# Tuning an antibody Fv against a MarR family regulator

Our target was a MarR family transcriptional regulator from unclassified Candidatus Bathyarchaeota.

Target sequence: MHVIMTYGKDSFDRKLPEDFSLLCMLSNLGVTSRETALSSEEIAERIHLQTDSIARLITKLIDKGLVASIEVENIEKFYVTLDGVRRVLTLYS

Starting heavy (HC) and light (LC) variable domains, each numbered sequentially: VH: EVQLVESGGVVVQPGGSLRLSCAASGFTFSKSGMSWVRQAPGKGLEWVSLIRARFGFTYYADSVKGRFTISRDNSKNSLYLQMSSLRAEDTALYYCASDYYDDESPYKDLLQVWGKGTTVTVSS VL: DIQMTQSPSSLSASVGDRVTITCQASQVIYIELNWYQQKPGKAPKLLIYDASKLQTGVPSRFSGSGSGTDFTFTISSLQPEDIATYYCQQYLSDVWTFGPGTKVDIK

Predicted complex (target, then binder):
């Protein structure tokens, strides 16, 4: 379906790419600092996605600089970066 | 110094196979995503394949999918491209490229370091 | 796959001229777009990433703008060393694509 051709509004339809959807969900949950970072398992549980899917999407977001990882007590945790927060705001505007 | 050196380009017959290598030095190879990009004589750039640092996810252009396999050996700081079922249109200069900038850079969907390329000629 | 087009395919301009190159994506790619310069006989060099961010060490006469499907690359004052082919490249999808390139020459 070519939705863009029928609307004068932005080209952003309701179906974001999966990695951007995850980015928005993490930002909305406040996962935006080292102190609020979540592990892959915690993310999967909060948003009801499989851990394998989280790994793929997080990898894309990390490689775009929109999510960062840290290690807390030998557990890798993730949070949305400042650039990630800016990107989420751009997606809503 | 940060460097990528491609090798293995030769003249090969259609239907043949060939493996390209890329030796990396001067940076943390295991943390960097790696790509192959090719350029046919007198033509533009064509991205061929990517292998990401995390989990080694691989991706291919449709034109090479099923015929080419990208791989890496982090212990040897080496990237490979195994090519099979070669066609005349695979004739190109093949570049190795990396997303590396420095150890602290968060941006990885960039091709920041490039080799000089190795030439593959598929000729009957 | 996301197709990328560029306009013009080639241009000639005088030293000091403002040069503008456009790039269009076949679908929305947000700001997931890079610009590369390739001088004759050399490997490509990254100039602009995320549509508008200048890579370290790149002269400020180079700039990029746009989002969605329409992107612009500008050289504010063309210099002799800017003779090159310029490529846009999208990285929104798992299959990356380059535009066909724009060749820039000096008159």
């Amino acid at each position: 379906m070519h939705v863009i051709m029928t609307y004068g509004k932005d080209s952003f339809d309701r179906k974001l790419p999966e990695d951007f959807s995850l980015l928005c969900m993490l930002s909305n949950l406040g996962v935006t600092s080292r102190e609020t970072a979540l592990s892959s398992e915690e993310i999967a549980e909060r948003i009801h996605l499989q851990t394998d899917s989280i790994a793929r999407l997080i990898t894309k977001l990390i490689d775009k600089g929109l999510v960062a990882s840290i290690e807390v007590e030998n557990i890798e945790k993730f949070y949305v970066t400042l650039d990630g927060v800016r990107r989420v705001l751009t997606l809503y505007s | 110094e940060v460097q990528l050196v491609e090798s293995g380009g030769v003249v090969v017959q259609p239907g043949g196979s060939l493996r390209l290598s890329c030796a990396a030095s001067g940076f943390t190879f295991s943390k960097s995503g790696m790509s192959w990009v090719r350029q046919a004589p007198g033509k533009g750039l064509e991205w061929v394949s990517l292998i990401r640092a995390r989990f080694g996810f691989t991706y291919y252009a449709d034109s090479v999918k099923g015929r080419f396999t990208i791989s890496r050996d982090n212990s040897k700081n080496s990237l490979y491209l195994q090519m099979s079922s070669l066609r005349a249109e695979d004739t190109a200069l093949y570049y190795c490229a990396s997303d590396y900038y420095d150890d602290e850079s968060p941006y990885k969907d960039l091709l920041q370091v490039w080799g000089k390329g190795t030439t593959v000629t598929v000729s009957s | 796959d996301i197709q990328m087009t560029q306009s013009p395919s080639s241009l000639s301009a005088s030293v000091g001229d403002r040069v503008t190159i456009t790039c269009q994506a076949s679908q929305v790619i947000y700001i997931e777009l890079n610009w590369y310069q390739q001088k004759p006989g050399k490997a490509p060099k990254l100039l602009i990433y995320d549509a508008s961010k200048l890579q370290t060490g790149v002269p400020s006469r180079f700039s990029g703008s746009g989002s969605g499907t329409d992107f612009t690359f500008t050289i504010s004052s063309l210099q002799p060393e800017d003779i090159a082919t310029y490529y846009c490249q999208q990285y929104l999808s798992d299959v990356w694509t380059f535009g066909p390139g724009t060749k820039v020459d000096i008159k």

Every structure and binding effect here was predicted by computer, and none was measured.

## The light chain near Arg87 and the heavy chain near Asp63 of the target

The first round changed LC Glu32 to Asp and LC Ser52 to Thr, and here predicted binding rose. The glutamate had rested against target Phe20 and formed a salt bridge with target Arg87. The shorter aspartate left the ring and paired with both Arg87 and target Lys64, while the LC Leu92 backbone gained a hydrogen bond to that lysine. LC position 52 made no lasting contact either way, so the aspartate seemed the likelier cause. Both mutations entered the working design.

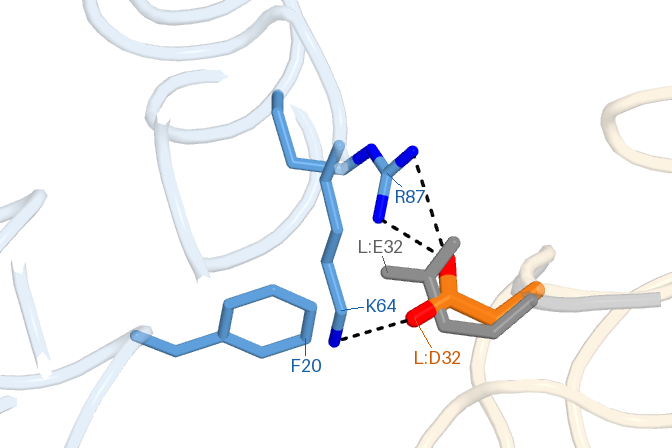
LC Glu32 to Asp, with the old side chain gray, the new one orange, and target Phe20, Lys64 and Arg87 blue. Throughout, dashed lines are the polar contacts of just the one model drawn; the discussion ignores those that don't recur across predictions.

Consider next HC Arg52 to Tyr, HC Arg54 to Gly and HC Lys108 to Arg, which greatly worsened modelled binding. The two original arginines had formed salt bridges with target Asp63 and Glu76, respectively. Both bridges vanished and the antibody sat differently, with the tyrosine and glycine meeting Asp63 and the new arginine reaching the target Lys64 backbone. Those charge pairs may have helped set the orientation.

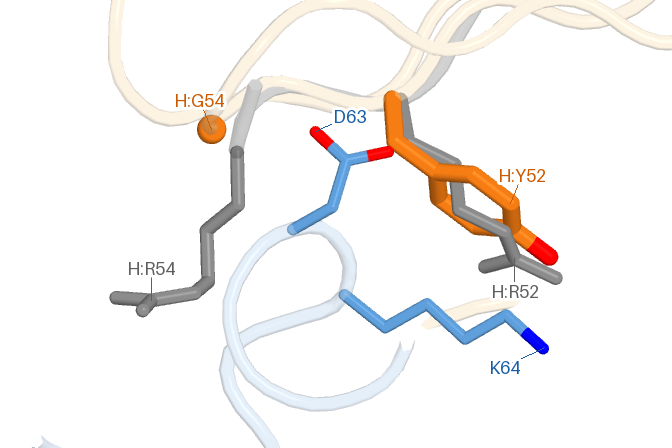
HC Arg54 to Gly and HC Arg52 to Tyr near target Asp63 and Lys64, with the old binder laid onto the new pose.

## The target's Phe20 patch and Ala55 helix

LC Tyr30 to Leu, set against the working design, was predicted to be weaker. The tyrosine had spread across target Leu16, Pro17, Phe20 and Leu91, whereas leucine reached only Phe20. New contacts elsewhere, including a salt bridge from LC Asp50 to target Arg87, did not compensate. This broad, greasy patch apparently suited a broad ring.

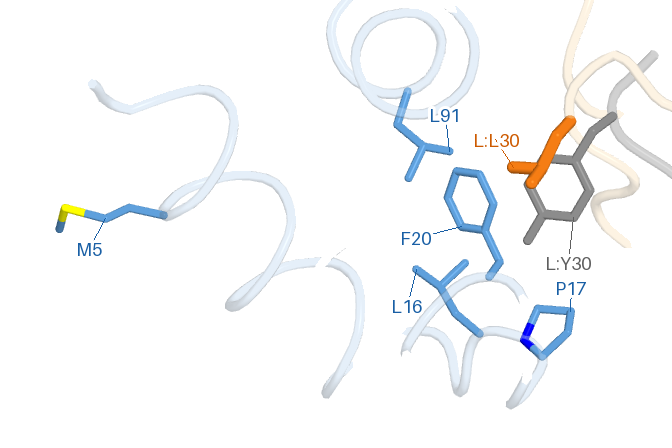
LC Tyr30 to Leu among target Met5, Leu16, Pro17, Phe20 and Leu91.

The variant with HC Phe57 to Trp, LC Lys53 to Pro and LC Ser93 to Glu was computed to be strongly affinity-lowering. The phenylalanine had covered target Ala55, Arg56 and Thr59, while the lysine and serine only grazed target Asp83 and Lys60. No reliable complex emerged, so I cannot tell you whether bulk, backbone strain or charge was responsible.

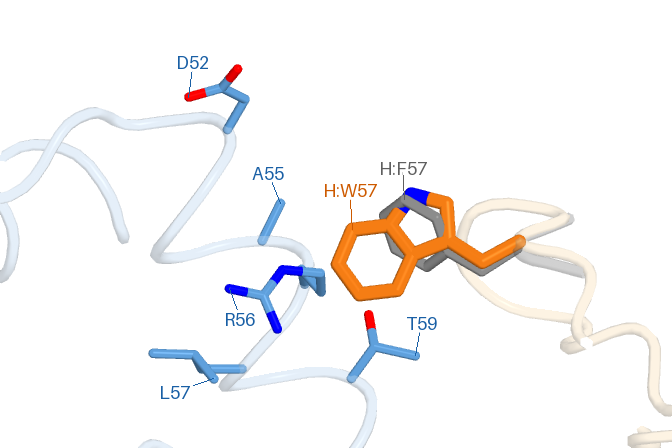
HC Phe57 to Trp, laid onto the earlier pose beside target Asp52, Ala55, Arg56, Leu57 and Thr59.

Then came HC Arg52 to Trp with LC Tyr30 to Val, and here expected binding fell sharply. The antibody could not be placed with confidence. Tryptophan lacked the charge that had paired with target Asp63, and valine was probably too small to cover the target's Phe20 patch. Either loss could have mattered.

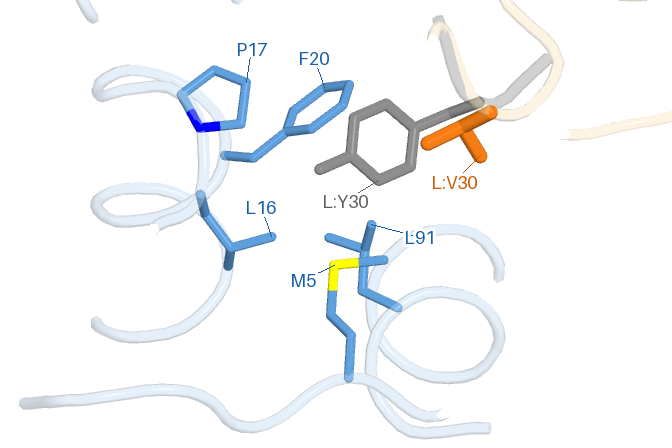
LC Tyr30 to Val, laid onto the earlier pose beside target Met5, Leu16, Pro17, Phe20 and Leu91.

Take HC Phe55 to Leu, HC Pro106 to Leu and LC Val28 to Trp, which made predicted binding much worse. The tryptophan turned a glancing contact into packing against target Arg14, Leu16 and Leu91. However, HC Leu55 only skimmed target Ala55, where the ring had sat snugly, and HC position 106 stayed peripheral. LC Tyr30 also slipped off target Pro17, and LC Asp94 lost its packing against target Lys60. The new contacts seemed to cost established ones.

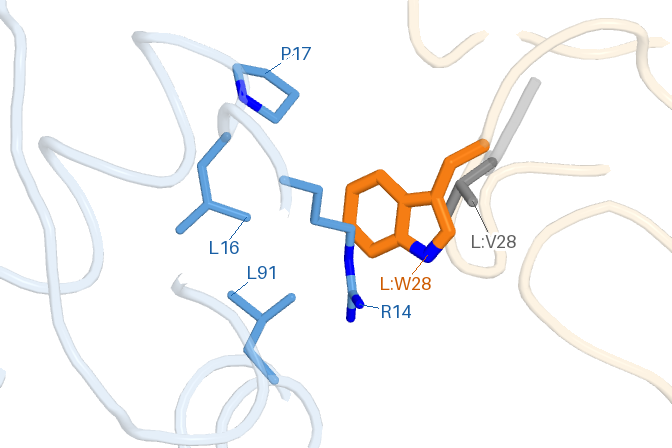
LC Val28 to Trp with target Arg14, Leu16, Pro17 and Leu91.

## Around target Lys60 and Lys64

LC Ser93 to Asp versus the working design was about equivalent in modelled binding, and it was not kept. You might have anticipated a salt bridge with target Lys60, but aspartate, like serine, merely brushed it. An opposite charge nearby was not enough to make a pair.

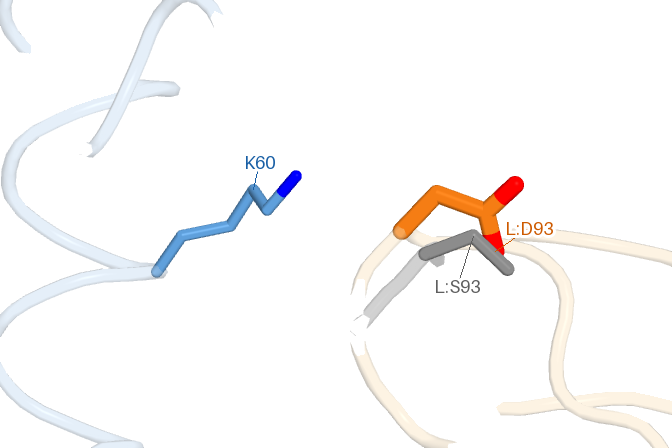
LC Ser93 to Asp beside target Lys60.

The variant combining HC Arg52 to Leu with LC Ser93 to Asp was predicted to lose a great deal of affinity, and its placement was uncertain. Since the aspartate alone had been neutral, this round pointed to the arginine. It had lain against target Thr59 and paired with target Asp63, and leucine could offer no such charge.

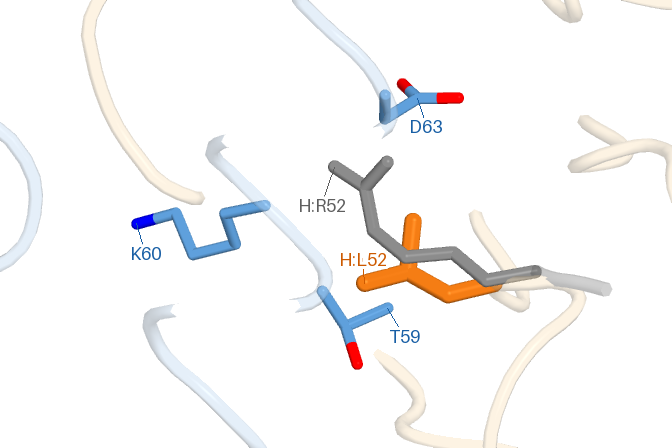
HC Arg52 to Leu with target Thr59, Lys60 and Asp63.

With LC Tyr91 to Ser and LC Ser93 to Pro, computed binding dropped steeply. The tyrosine had leaned on target Lys64, while the original serine hardly met target Lys60. Removing the ring or constraining the loop with proline could have hurt, but there was no trustworthy structure to decide between them.

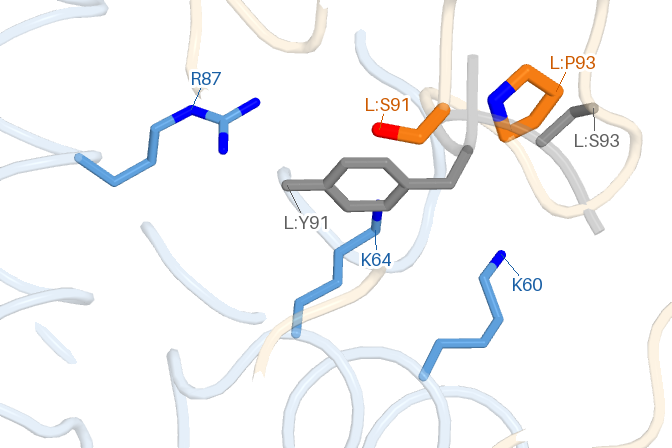
LC Tyr91 to Ser and LC Ser93 to Pro near target Lys60, Lys64 and Arg87.

## The heavy-chain loops along the target helix

Now consider HC Tyr107 to Met with LC Ser93 to Pro, which severely weakened predicted binding and gave no dependable pose. The tyrosine had touched and hydrogen-bonded to target Asp83, and methionine had no hydroxyl to offer. The proline had now appeared in two poor variants, though never alone, so the blame stayed unassigned.

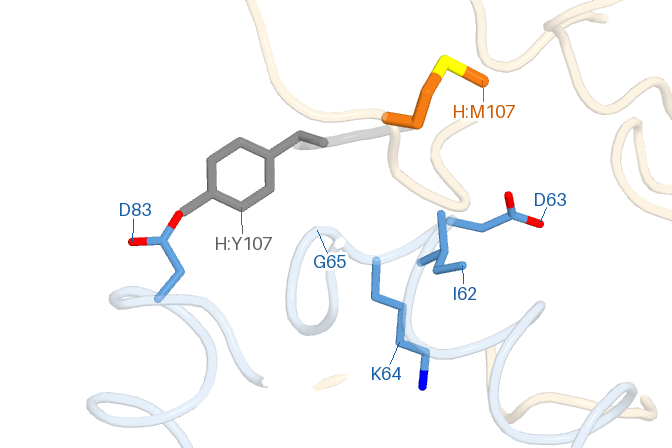
HC Tyr107 to Met with target Ile62, Asp63, Lys64, Gly65 and Asp83.

HC Asp109 to Ala, compared with the working design, was modelled as stronger. The aspartate had made a backbone hydrogen bond with target Asp63 while holding two negative charges close together. Alanine kept the bond and the packing, and presumably relieved the repulsion. Its neighbours adjusted too: HC Tyr107 traded its hydrogen bond to target Asp83 for contacts with target Ile62 and Asp63, and HC Lys108 shifted to the target Lys64 backbone. The alanine was carried forward.

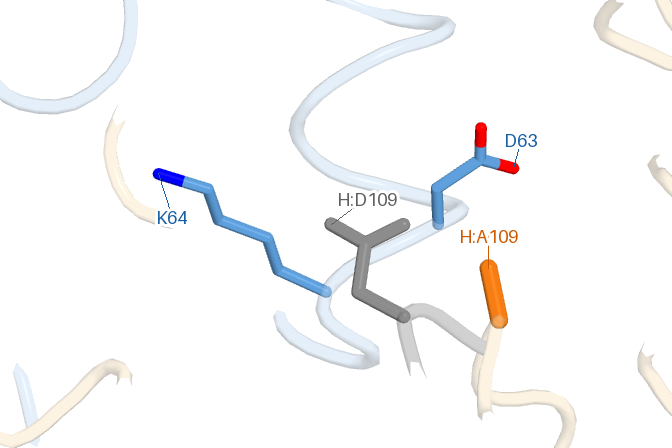
HC Asp109 to Ala beside target Asp63 and Lys64.

The variant carrying HC Phe55 to Ile and HC Tyr59 to Ile came out far lower in predicted affinity. The phenylalanine had covered target Ala55, and the tyrosine had hydrogen-bonded to target Arg56. Isoleucine offered neither a flat ring nor a hydroxyl, although without a credible complex that explanation remained tentative.

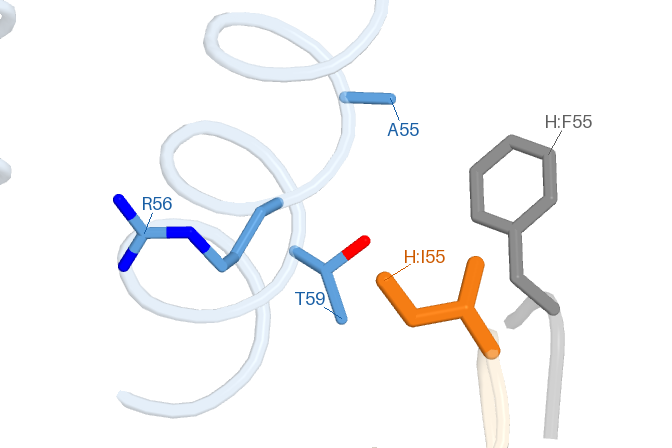
HC Phe55 to Ile with target Ala55, Arg56 and Thr59.

The next round brought HC Asp99 to Asn, HC Tyr107 to Pro and HC Leu110 to Val, and here computed binding improved. Proline still rested on target Asp63 but gave up the tyrosine's hydrogen bond to it and the contact with target Ile62. The other two positions had no stable contact before or after, and neighbouring residues lost some, so contacts did not explain the gain. Perhaps a stiffer or less acidic loop helped. All three joined the working design.

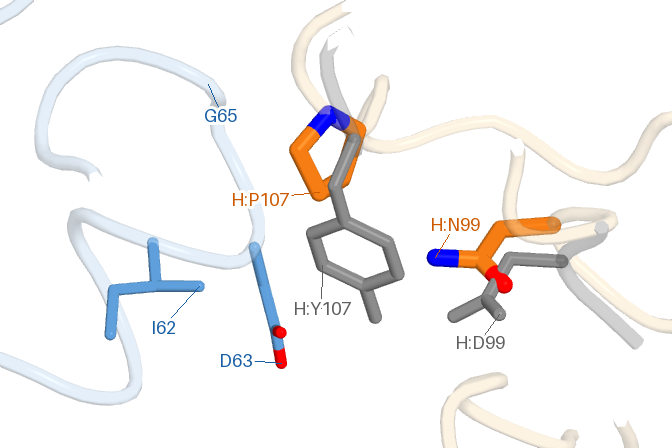
HC Tyr107 to Pro and HC Asp99 to Asn, with target Ile62, Asp63 and Gly65.

## Target Glu76 and the Phe20 patch

Look at HC Arg54 to Ile, LC Tyr30 to Phe and LC Ile31 to Val, which together reduced expected binding. Phenylalanine still covered the target's hydrophobic patch and added its Leu16. But the new isoleucine, while still touching target Ile62, lost the salt bridge to target Glu76, and valine scarcely reached target Arg87. Those losses looked the more plausible causes.

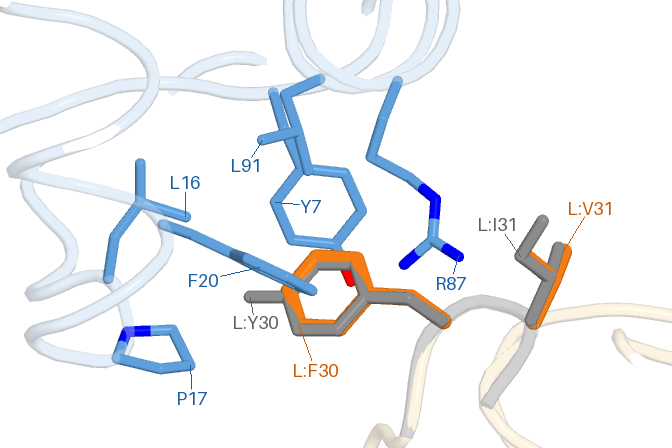
LC Tyr30 to Phe and LC Ile31 to Val among target Tyr7, Leu16, Pro17, Phe20, Arg87 and Leu91.

HC Arg54 to Gln plus LC Tyr30 to Trp, against the working design, was predicted to be weaker. Again the new ring covered the patch, and again the salt bridge to target Glu76 disappeared, this time replaced by a hydrogen bond. That shared loss suggested the positive charge mattered, although neither round isolated it.

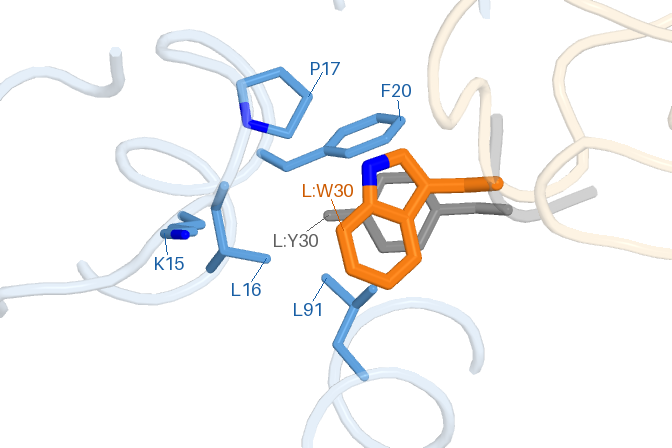
LC Tyr30 to Trp among target Lys15, Leu16, Pro17, Phe20 and Leu91.

## The target's basic residues and their surroundings

The variant with HC Phe57 to Trp, LC Leu92 to Met and LC Asp94 to Arg was modelled as heavily affinity-lowering, with no convincing placement. The aspartate had paired with target Lys60, so arginine may have turned attraction into repulsion. Yet the leucine had touched target Phe20, and the tryptophan altered a ring lying along the target helix, so any of the three could have contributed.

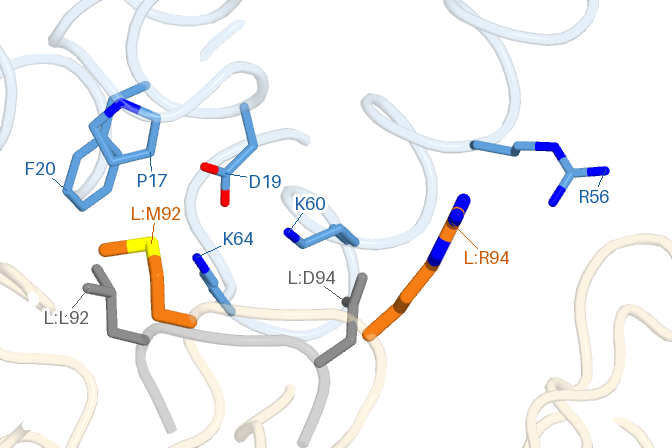
LC Leu92 to Met and LC Asp94 to Arg near target Pro17, Asp19, Phe20, Arg56, Lys60 and Lys64.

LC Asp32 to Tyr came alone, and here predicted binding fell a long way. Tyrosine settled against target Phe20 and Lys64 but forfeited the salt bridges to target Lys64 and Arg87. Across the interface, HC Arg54 and HC Phe57 also lost their packing against target Thr59. Added bulk seemed a poor substitute for a well-placed charge.

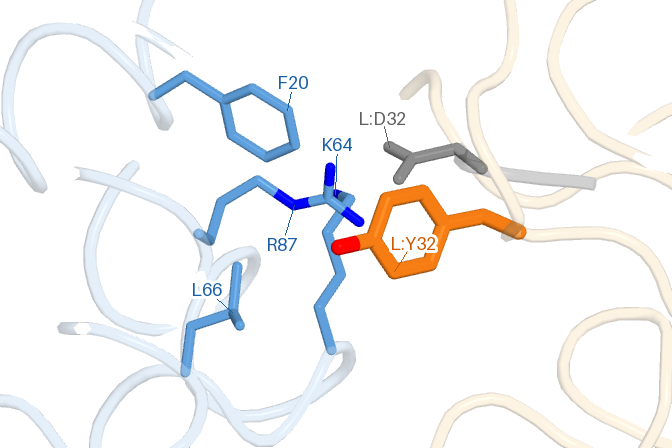
LC Asp32 to Tyr with target Phe20, Lys64, Leu66 and Arg87.

Consider HC Phe55 to Tyr with LC Tyr91 to Thr, which left computed binding about where it was and were not retained. The new ring still covered target Ala55, threonine made only faint contact with target Lys64, and HC Arg54 gained a hydrogen bond to target Ser69. Either both mutations were tolerated or their effects cancelled.

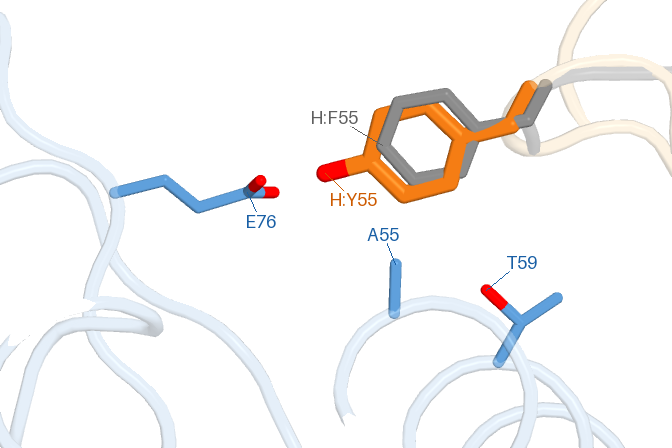
HC Phe55 to Tyr with target Ala55, Thr59 and Glu76.

## The whole interface

The best design was the one from round 13, and it was predicted to bind far better than the start. It carried LC Glu32 to Asp, LC Ser52 to Thr, HC Asp99 to Asn, HC Tyr107 to Pro, HC Asp109 to Ala and HC Leu110 to Val.

Final sequence: VH: EVQLVESGGVVVQPGGSLRLSCAASGFTFSKSGMSWVRQAPGKGLEWVSLIRARFGFTYYADSVKGRFTISRDNSKNSLYLQMSSLRAEDTALYYCASNYYDDESPPKAVLQVWGKGTTVTVSS VL: DIQMTQSPSSLSASVGDRVTITCQASQVIYIDLNWYQQKPGKAPKLLIYDATKLQTGVPSRFSGSGSGTDFTFTISSLQPEDIATYYCQQYLSDVWTFGPGTKVDIK

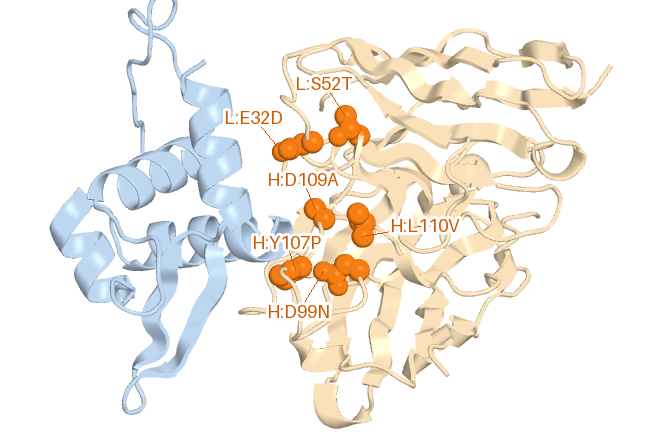
The final complex, with the target pale blue, the binder pale orange and side chains that differ from the start as orange spheres.

So what did this target want? The predictions favored matched charges: arginines at HC 52 and HC 54 facing target Asp63 and Glu76, a short acid at LC 32 between target Lys64 and Arg87, and probably an acid at LC 94 for target Lys60. At HC 109, where the backbone met target Asp63, they favored a small, neutral side chain.

They also favored an aromatic ring at LC 30 over the target's Phe20 patch and, less certainly, phenylalanine-sized rings at HC 55 and HC 57 along the helix. Proline at HC 107 was favored only as part of a group, while proline at LC 93 and tryptophan at HC 57 appeared only in poor combinations. Above all, the predictions argued against placing an acid beside target Asp63, shrinking the LC 30 ring, or trading a salt bridge for hydrophobic bulk.